The surface this minibinder covers on Helicobacter phospholipase D is built from two helical stretches and their neighbouring loops. It is rich in lysines, with tyrosines and glycines set among them. Every structure and binding outcome here is computed, not measured.

The target sequence is: MKGCLRLFFLAGALGFLSAQSTLYMLPYEQNEALKSLISSINAAKSDINIAIYSFTHKDIAKALKDAASRGVKIQIIYDYGSNAGGKKHSTIGYLSKYNGIKTCLLQGKEAPKYGKHAGSYHGIMHQKLAIIDNKTIFLGSANWSKNAFENSYELLFKDEDPSIIQKAQSYYKKMWSACKPY

The starting binder, 63 residues long, is: MRREFDVDAMSDAQLRRLLAAYYPNGRLTEAQVFEALMLYGDGKNPDGSDLTDAEYRRLKRAV

Predicted complex (target, then binder):
């Protein structure tokens, strides 16, 4: 009787430690949010898959370069419109120079052809997404820039739910296959 | 020899001298300046290869 009760309490405690999610509200939690993202990159062991609209943040870029030097495979999808043509302070030109980092440009789908604007609009790749070791996902509104973390009302969400991560990875592969290498 | 790559500590004049020595044959766009300073900060040439001791000494003398 007593041994079964103790085992029940241990099983219950272990169940509550299985998954964590954390919401960061910027700019109020700018230090905690940036530290969480960089610490997760620094802890990466196998792969990092990123889709990012605007990525100019030097410290995040240096963390990715260091992860690649450890043998972590890194894939980065950038938005075409925000990063094509040598946009000021884009990290794509820097990060593309490192073995282990693959970069590409993705444009949104062409808008339906209506009226005088037919065929002249494309959607954008507007995600701010990182999937680390197939175990951790970061998403939210914040571009990877100092302005987004320090001076803007943004949110960053960290999660470890396997079902969310599996879904995101499945569609990331589709996005990657449509992406144009840089 | 010990190497120092802290571009954030450099003055504008030091950065201009660095970039002129690092890319002696051309003007740089703002994107290329950003890329160059990040690569130099990692001890790299413009093509991503490691700086040799001789290349580092030449760049250090220019700053």
């Amino acid at each position: 009787m007593k041994g079964c009760l103790r085992l029940f309490f241990l099983a219950g405690a272990l169940g509550f430690l299985s998954a964590q999610s954390t919401l960061y509200m910027l700019p109020y939690e700018q230090n905690e949010a940036l530290k969480s993202l960089i610490s997760s990159i620094n802890a990466a062991k196998s792969d990092i898959n990123i889709a990012i609209y605007s990525f100019t943040h030097k410290d995040i870029a240096k963390a990715l370069k260091d992860a690649a030097s450890r043998g972590v495979k890194i894939q980065i999808i950038y938005d075409y419109g925000s990063n094509a043509g040598g946009k000021k302070h884009s990290t794509i030109g820097y990060l593309s120079k490192y073995n282990g980092i693959k970069t590409c440009l993705l444009q949104g789908k062409e808008a339906p052809k209506y009226g005088k604007h037919a065929g002249s609009y494309h959607g954008i790749m507007h995600q701010k997404l990182a999937i680390i070791d197939n175990k951790t996902i970061f998403l939210g509104s914040a571009n990877w820039s100092k302005n987004a973390f320090e001076n803007s009302y943004e949110l960053l969400f960290k999660d470890e739910d396997p079902s969310i991560i599996q879904k995101a990875q499945s569609y990331y592969k589709k996005m990657w296959s449509a992406c144009k290498p840089y | 020899m010990r190497r120092e790559f802290d571009v954030d500590a450099m003055s504008d004049a030091q950065l201009r001298r660095l970039l002129a020595a690092y890319y002696p044959n051309g003007r740089l766009t703002e994107a290329q300046v950003f890329e160059a300073l990040m690569l130099y900060g990692d001890g790299k040439n413009p093509d991503g290869s490691d700086l040799t001791d001789a290349e580092y000494r030449r760049l250090k003398r220019a700053v």

The binder docks mainly through its second helix. At one end, its E30 and A31 meet the target loop around G86 and K88. In the middle, its F34 and M38 lie against target K58, with M38 and L39 touching target Y94. At the far end, its D42 engages target K65, Y94 and Y98. Each mutant is built on, and compared with, the best design so far, which I call the reference.

Carrying E35T, the binder is predicted to bind more tightly than the starting design. This second-helix position gives up a salt bridge with target K97, stays against G93 and gains contact with Y94. A glycine lets a neighbouring helix come close, so a compact threonine plausibly fits better than a long, charged glutamate. This mutant becomes the reference.

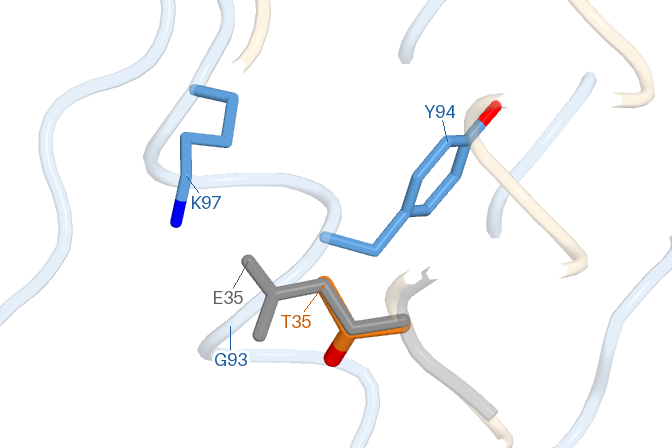
E35T beside target G93, Y94 and K97, with the old side chain gray, the new one orange and target residues blue. Dashes in these pictures mark polar contacts in a single prediction; the text follows the consensus of the predictions, so the two can differ.

Together, L15K, E30K and G41S make predicted binding stronger. Position 15, in the first helix, has no lasting target contact either way. In the second helix, E30 lay against target K88, whereas K30 lies along K87 and H89 and makes a main-chain hydrogen bond with G86. Binder A31 also bonds to that glycine's backbone, T29 settles against it, and the new S41 hydrogen-bonds to target K62. Both ends of the helix gain contacts, though no single mutation can take the credit. All three are kept.

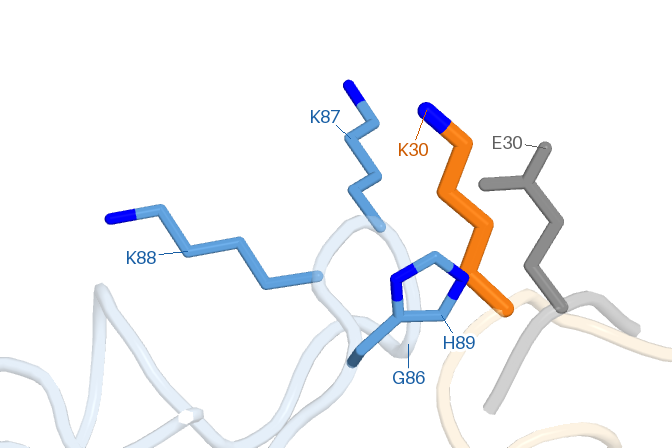
E30K with target G86, K87, K88 and H89.

With T35V, D42F and K44V on the binder, predicted binding falls far below the reference. No reliable docked structure emerges, so only the old contacts can be read. T35 hydrogen-bonds to the backbone of target Y94, and loop residue K44 rests on Y98. D42 forms salt bridges with target K62 and K65 and hydrogen bonds with both tyrosines. Hydrophobic replacements cannot supply those polar bonds, which may explain the loss.

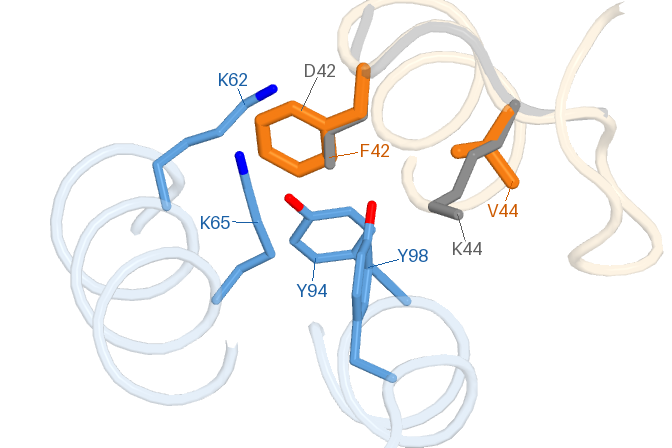
D42F and K44V laid onto the reference pose, with target K62, K65, Y94 and Y98.

For A31D, computed binding moves in neither direction. Near the start of the second helix, aspartate keeps alanine's packing against target G86 and its main-chain bond with K88, but loses the one with G86. The added charge finds no salt bridge, and the reference keeps alanine.

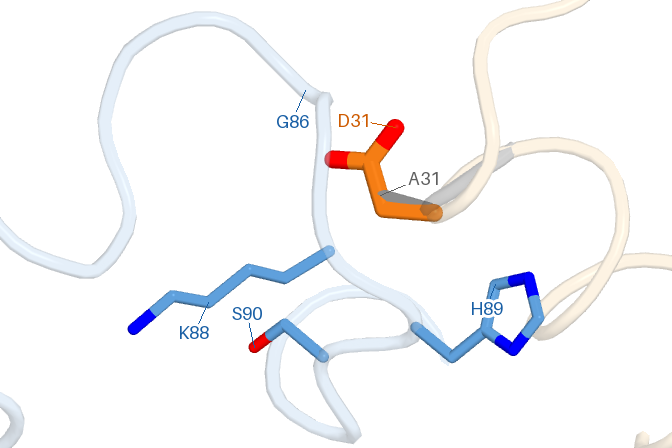
A31D with target G86, K88, H89 and S90.

Carrying F34K and D42I, the binder is expected to be far weaker than the reference, and it cannot be placed with confidence. The F34 ring normally lies across target K58, H89, S90 and T91. Lysine would bring a like charge next to K58, while isoleucine removes the carboxylate at binder position 42. Either could be responsible.

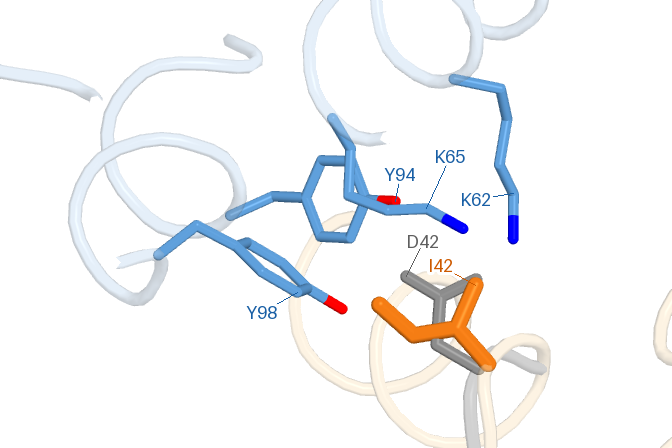
D42I superposed on the reference pose, with target K62, K65, Y94 and Y98.

T35D and L39D make modelled binding much weaker. D35 still touches target G93 and bonds to the Y94 backbone, but no longer packs against that tyrosine. One helical turn along, D39 exchanges leucine's contacts with target Y94, K97 and Y98 for a salt bridge to K97, and binder K44 loses Y98. An ion pair seems poor compensation for uncovering the tyrosines.

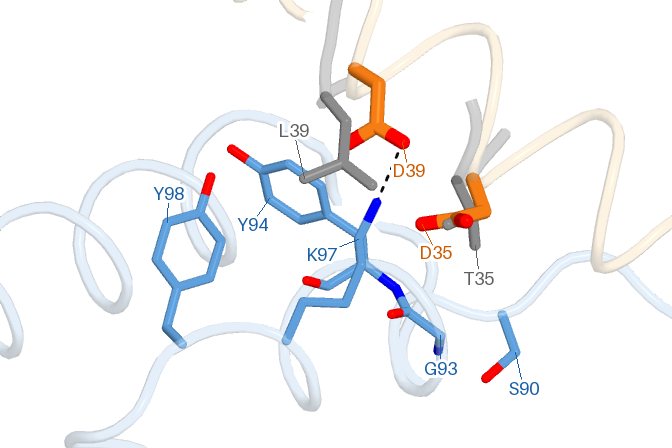
T35D and L39D with target S90, G93, Y94, K97 and Y98.

Put D42S and K44R on the binder, and expected binding drops steeply, leaving no dependable pose. Arginine preserves the charge of the lysine that rests on target Y98, whereas serine cannot form aspartate's salt bridges with K62 and K65. I suspect position 42, although this pair does not isolate it.

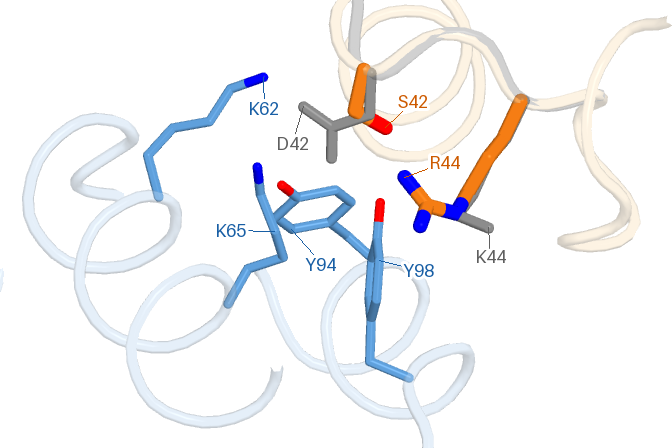
D42S and K44R laid onto the reference pose, with target K62, K65, Y94 and Y98.

For D42E alone, the predicted direction is sharply downward. Again the binder's placement is uncertain, although the charge is unchanged and the side chain is only one methylene longer. The target's cluster of K62, K65, Y94 and Y98 appears to need a carboxylate at just the reach of aspartate.

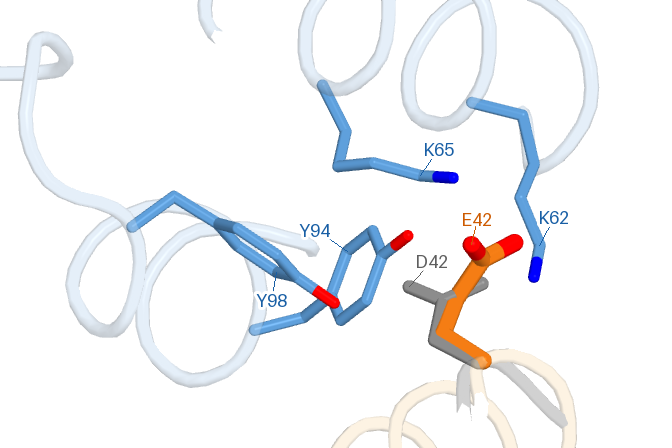
D42E superposed on the reference pose, with target K62, K65, Y94 and Y98.

Carrying K30M, the binder is predicted to bind about as well as the reference. Methionine reproduces lysine's main-chain bond with target G86 and its packing along K87 and H89. This suggests that the backbone and a long side chain do the work, with the positive charge dispensable. K30 stays.

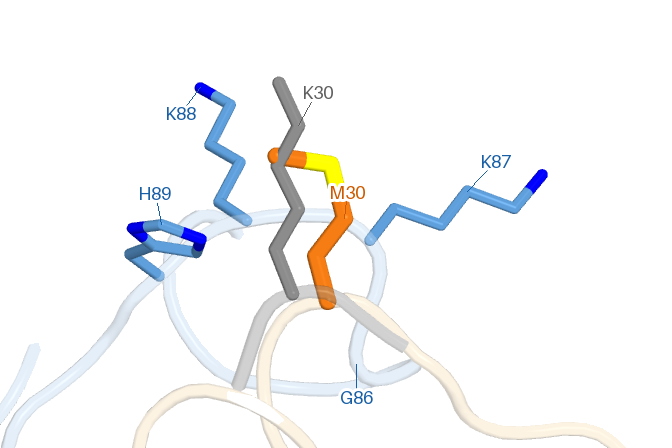
K30M with target G86, K87, K88 and H89.

D8W, A31N and T35F make predicted binding far weaker, with no trustworthy complex to inspect. Tryptophan cannot keep the salt bridge from binder loop residue D8 to target K58. The other mutations enlarge side chains that sit against target glycines, A31 on G86 and T35 on G93. Crowding is plausible, but the effects cannot be separated.

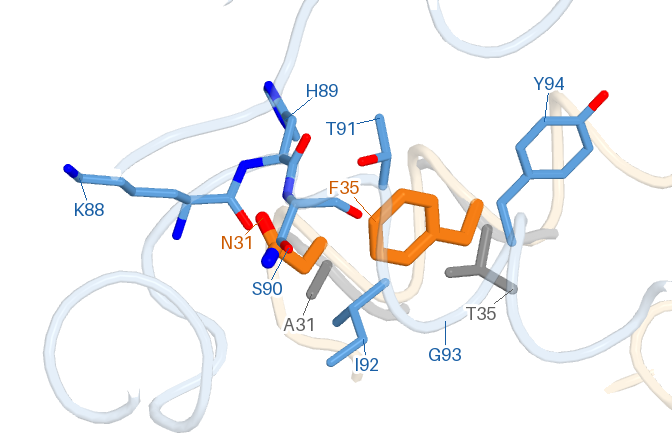
T35F and A31N laid onto the reference pose, with target residues K88 through Y94.

With F34E on the binder, computed binding goes down. Glutamate forms a salt bridge with target K58, but the ring's broad packing on K58, H89, S90 and T91 is gone. Binder D8 loses its own bridge to K58, and T29 and K30 lose their contacts with target G86. A new backbone hydrogen bond between binder M38 and target K62 apparently does not make up the difference.

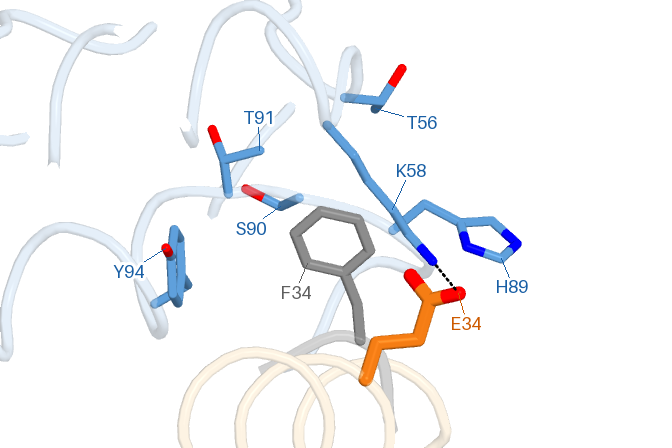
F34E with target T56, K58, H89, S90, T91 and Y94.

For F34D, L39F and D47N together, the binding prediction points steeply downward. D34 touches target H89 and hydrogen-bonds to it and to the S90 backbone, but no longer covers K58 or T91. F39 keeps leucine's partners, target Y94, K97 and Y98, and loop position 47 loses only a glancing contact with K97. The missing ring at 34 is the likeliest cause, in line with F34E, though the other mutations may contribute.

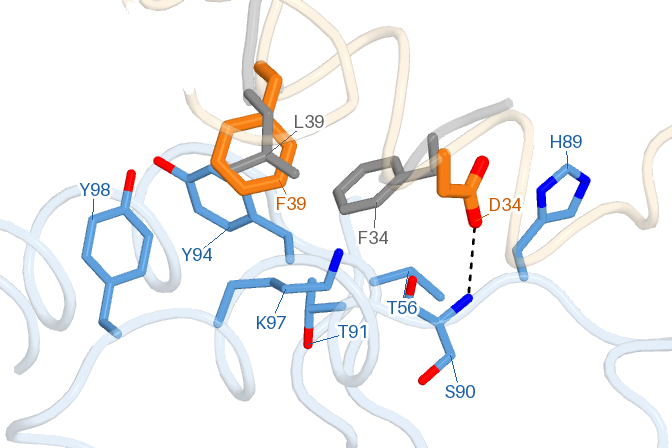
F34D and L39F with target T56, H89, S90, T91, Y94, K97 and Y98.

Carrying T29Y, T35W and K44W, the binder is expected to be much weaker, and its docking is unresolved. The original side chains lie against target G86, G93 and Y98, respectively. Large aromatics may hold the binder off this surface, particularly where a threonine faces a glycine.

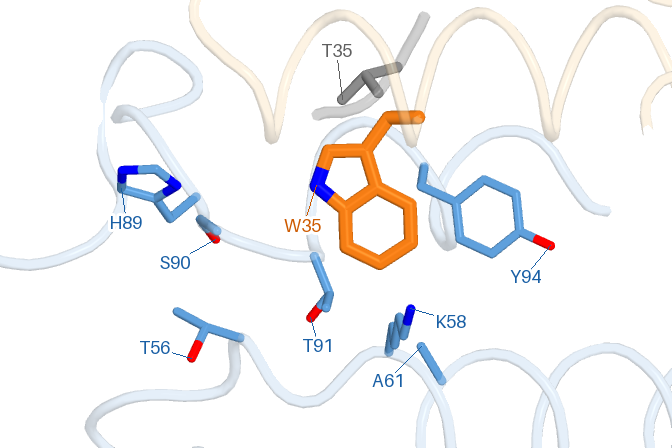
T35W with target T56, K58, A61, H89, S90, T91 and Y94.

N25R and Y40L make modelled binding stronger. Neither loop position 25 nor second-helix position 40 holds a steady target contact, before or after. Elsewhere, binder F34 gains contact with target T56, and L39 loses Y98. These shifts do not really explain the improvement, which may be indirect. Both mutations enter the reference.

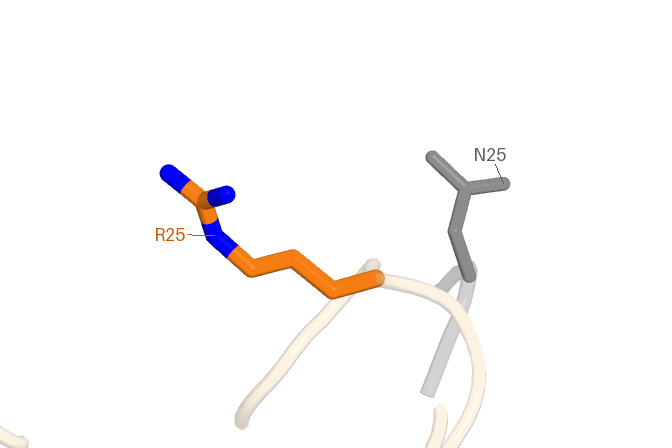
N25R, with no target residue near enough to be drawn.

With A31T, L39E and K44A on the binder, expected binding is down against this reference. T31 keeps its contacts with target G86 and adds hydrogen bonds to the K88 backbone. E39 still touches target Y94 but swaps packing on K97 for a salt bridge, while binder T35 and P46 gain bonds to Y94 and K97, respectively. However, A44 no longer reaches target Y98, and binder D42 loses its hydrogen bond to that tyrosine. Releasing Y98 may outweigh all the additions, and the mutations are not kept.

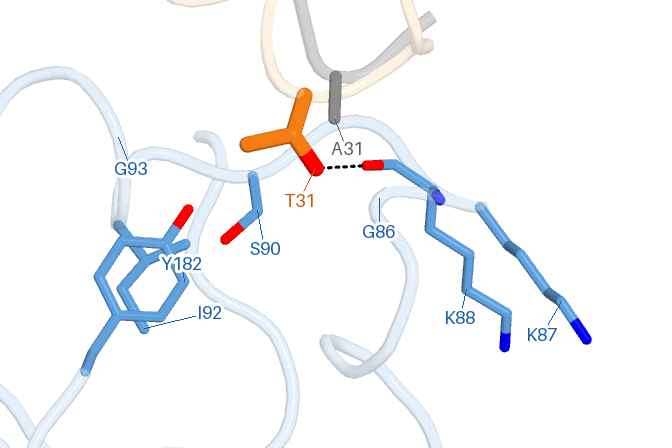
A31T with target G86, K87, K88, S90, I92, G93 and Y182.

The best design overall carries L15K, N25R, E30K, E35T, Y40L and G41S. It is predicted to bind far better than the start, with a confidently modelled interface.

Its sequence is: MRREFDVDAMSDAQKRRLLAAYYPRGRLTKAQVFTALMLLSDGKNPDGSDLTDAEYRRLKRAV

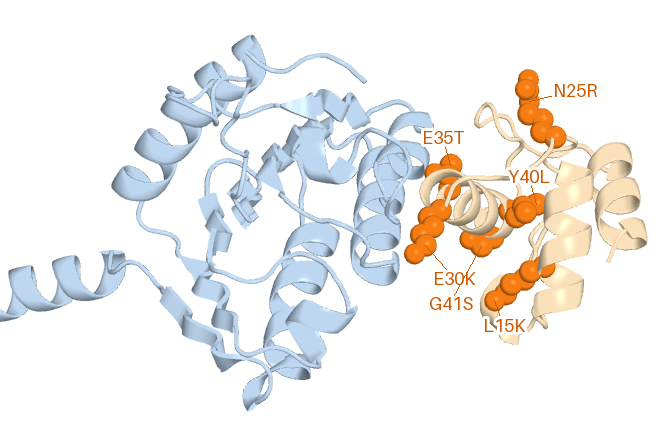
The final complex, with the target pale blue, the binder pale orange and side chains that differ from the start as orange spheres.

The predictions favor a binder helix with two anchors: aspartate at 42, set among target K62, K65, Y94 and Y98, and phenylalanine at 34, spread over target T56, K58 and H89 through T91. Between them, they favor a compact threonine at 35 facing target G93, and hydrophobic M38 and L39 over Y94, although 38 is never varied and 39 never alone. Binder positions 30 and 31 hold the target's G86 loop through backbone bonds and tolerate some substitution. The favored design also keeps D8, S41 and K44 against target K58, K62 and Y98, respectively.

The predictions argue against replacing D42, even with glutamate, and less conclusively against aromatic bulk at 35 or uncovering target Y98. Despite all the target's lysines, they also disfavor trading packing for charge: every mutant with an acid at binder position 34 or 39 is predicted to bind more weakly, even when a new salt bridge forms.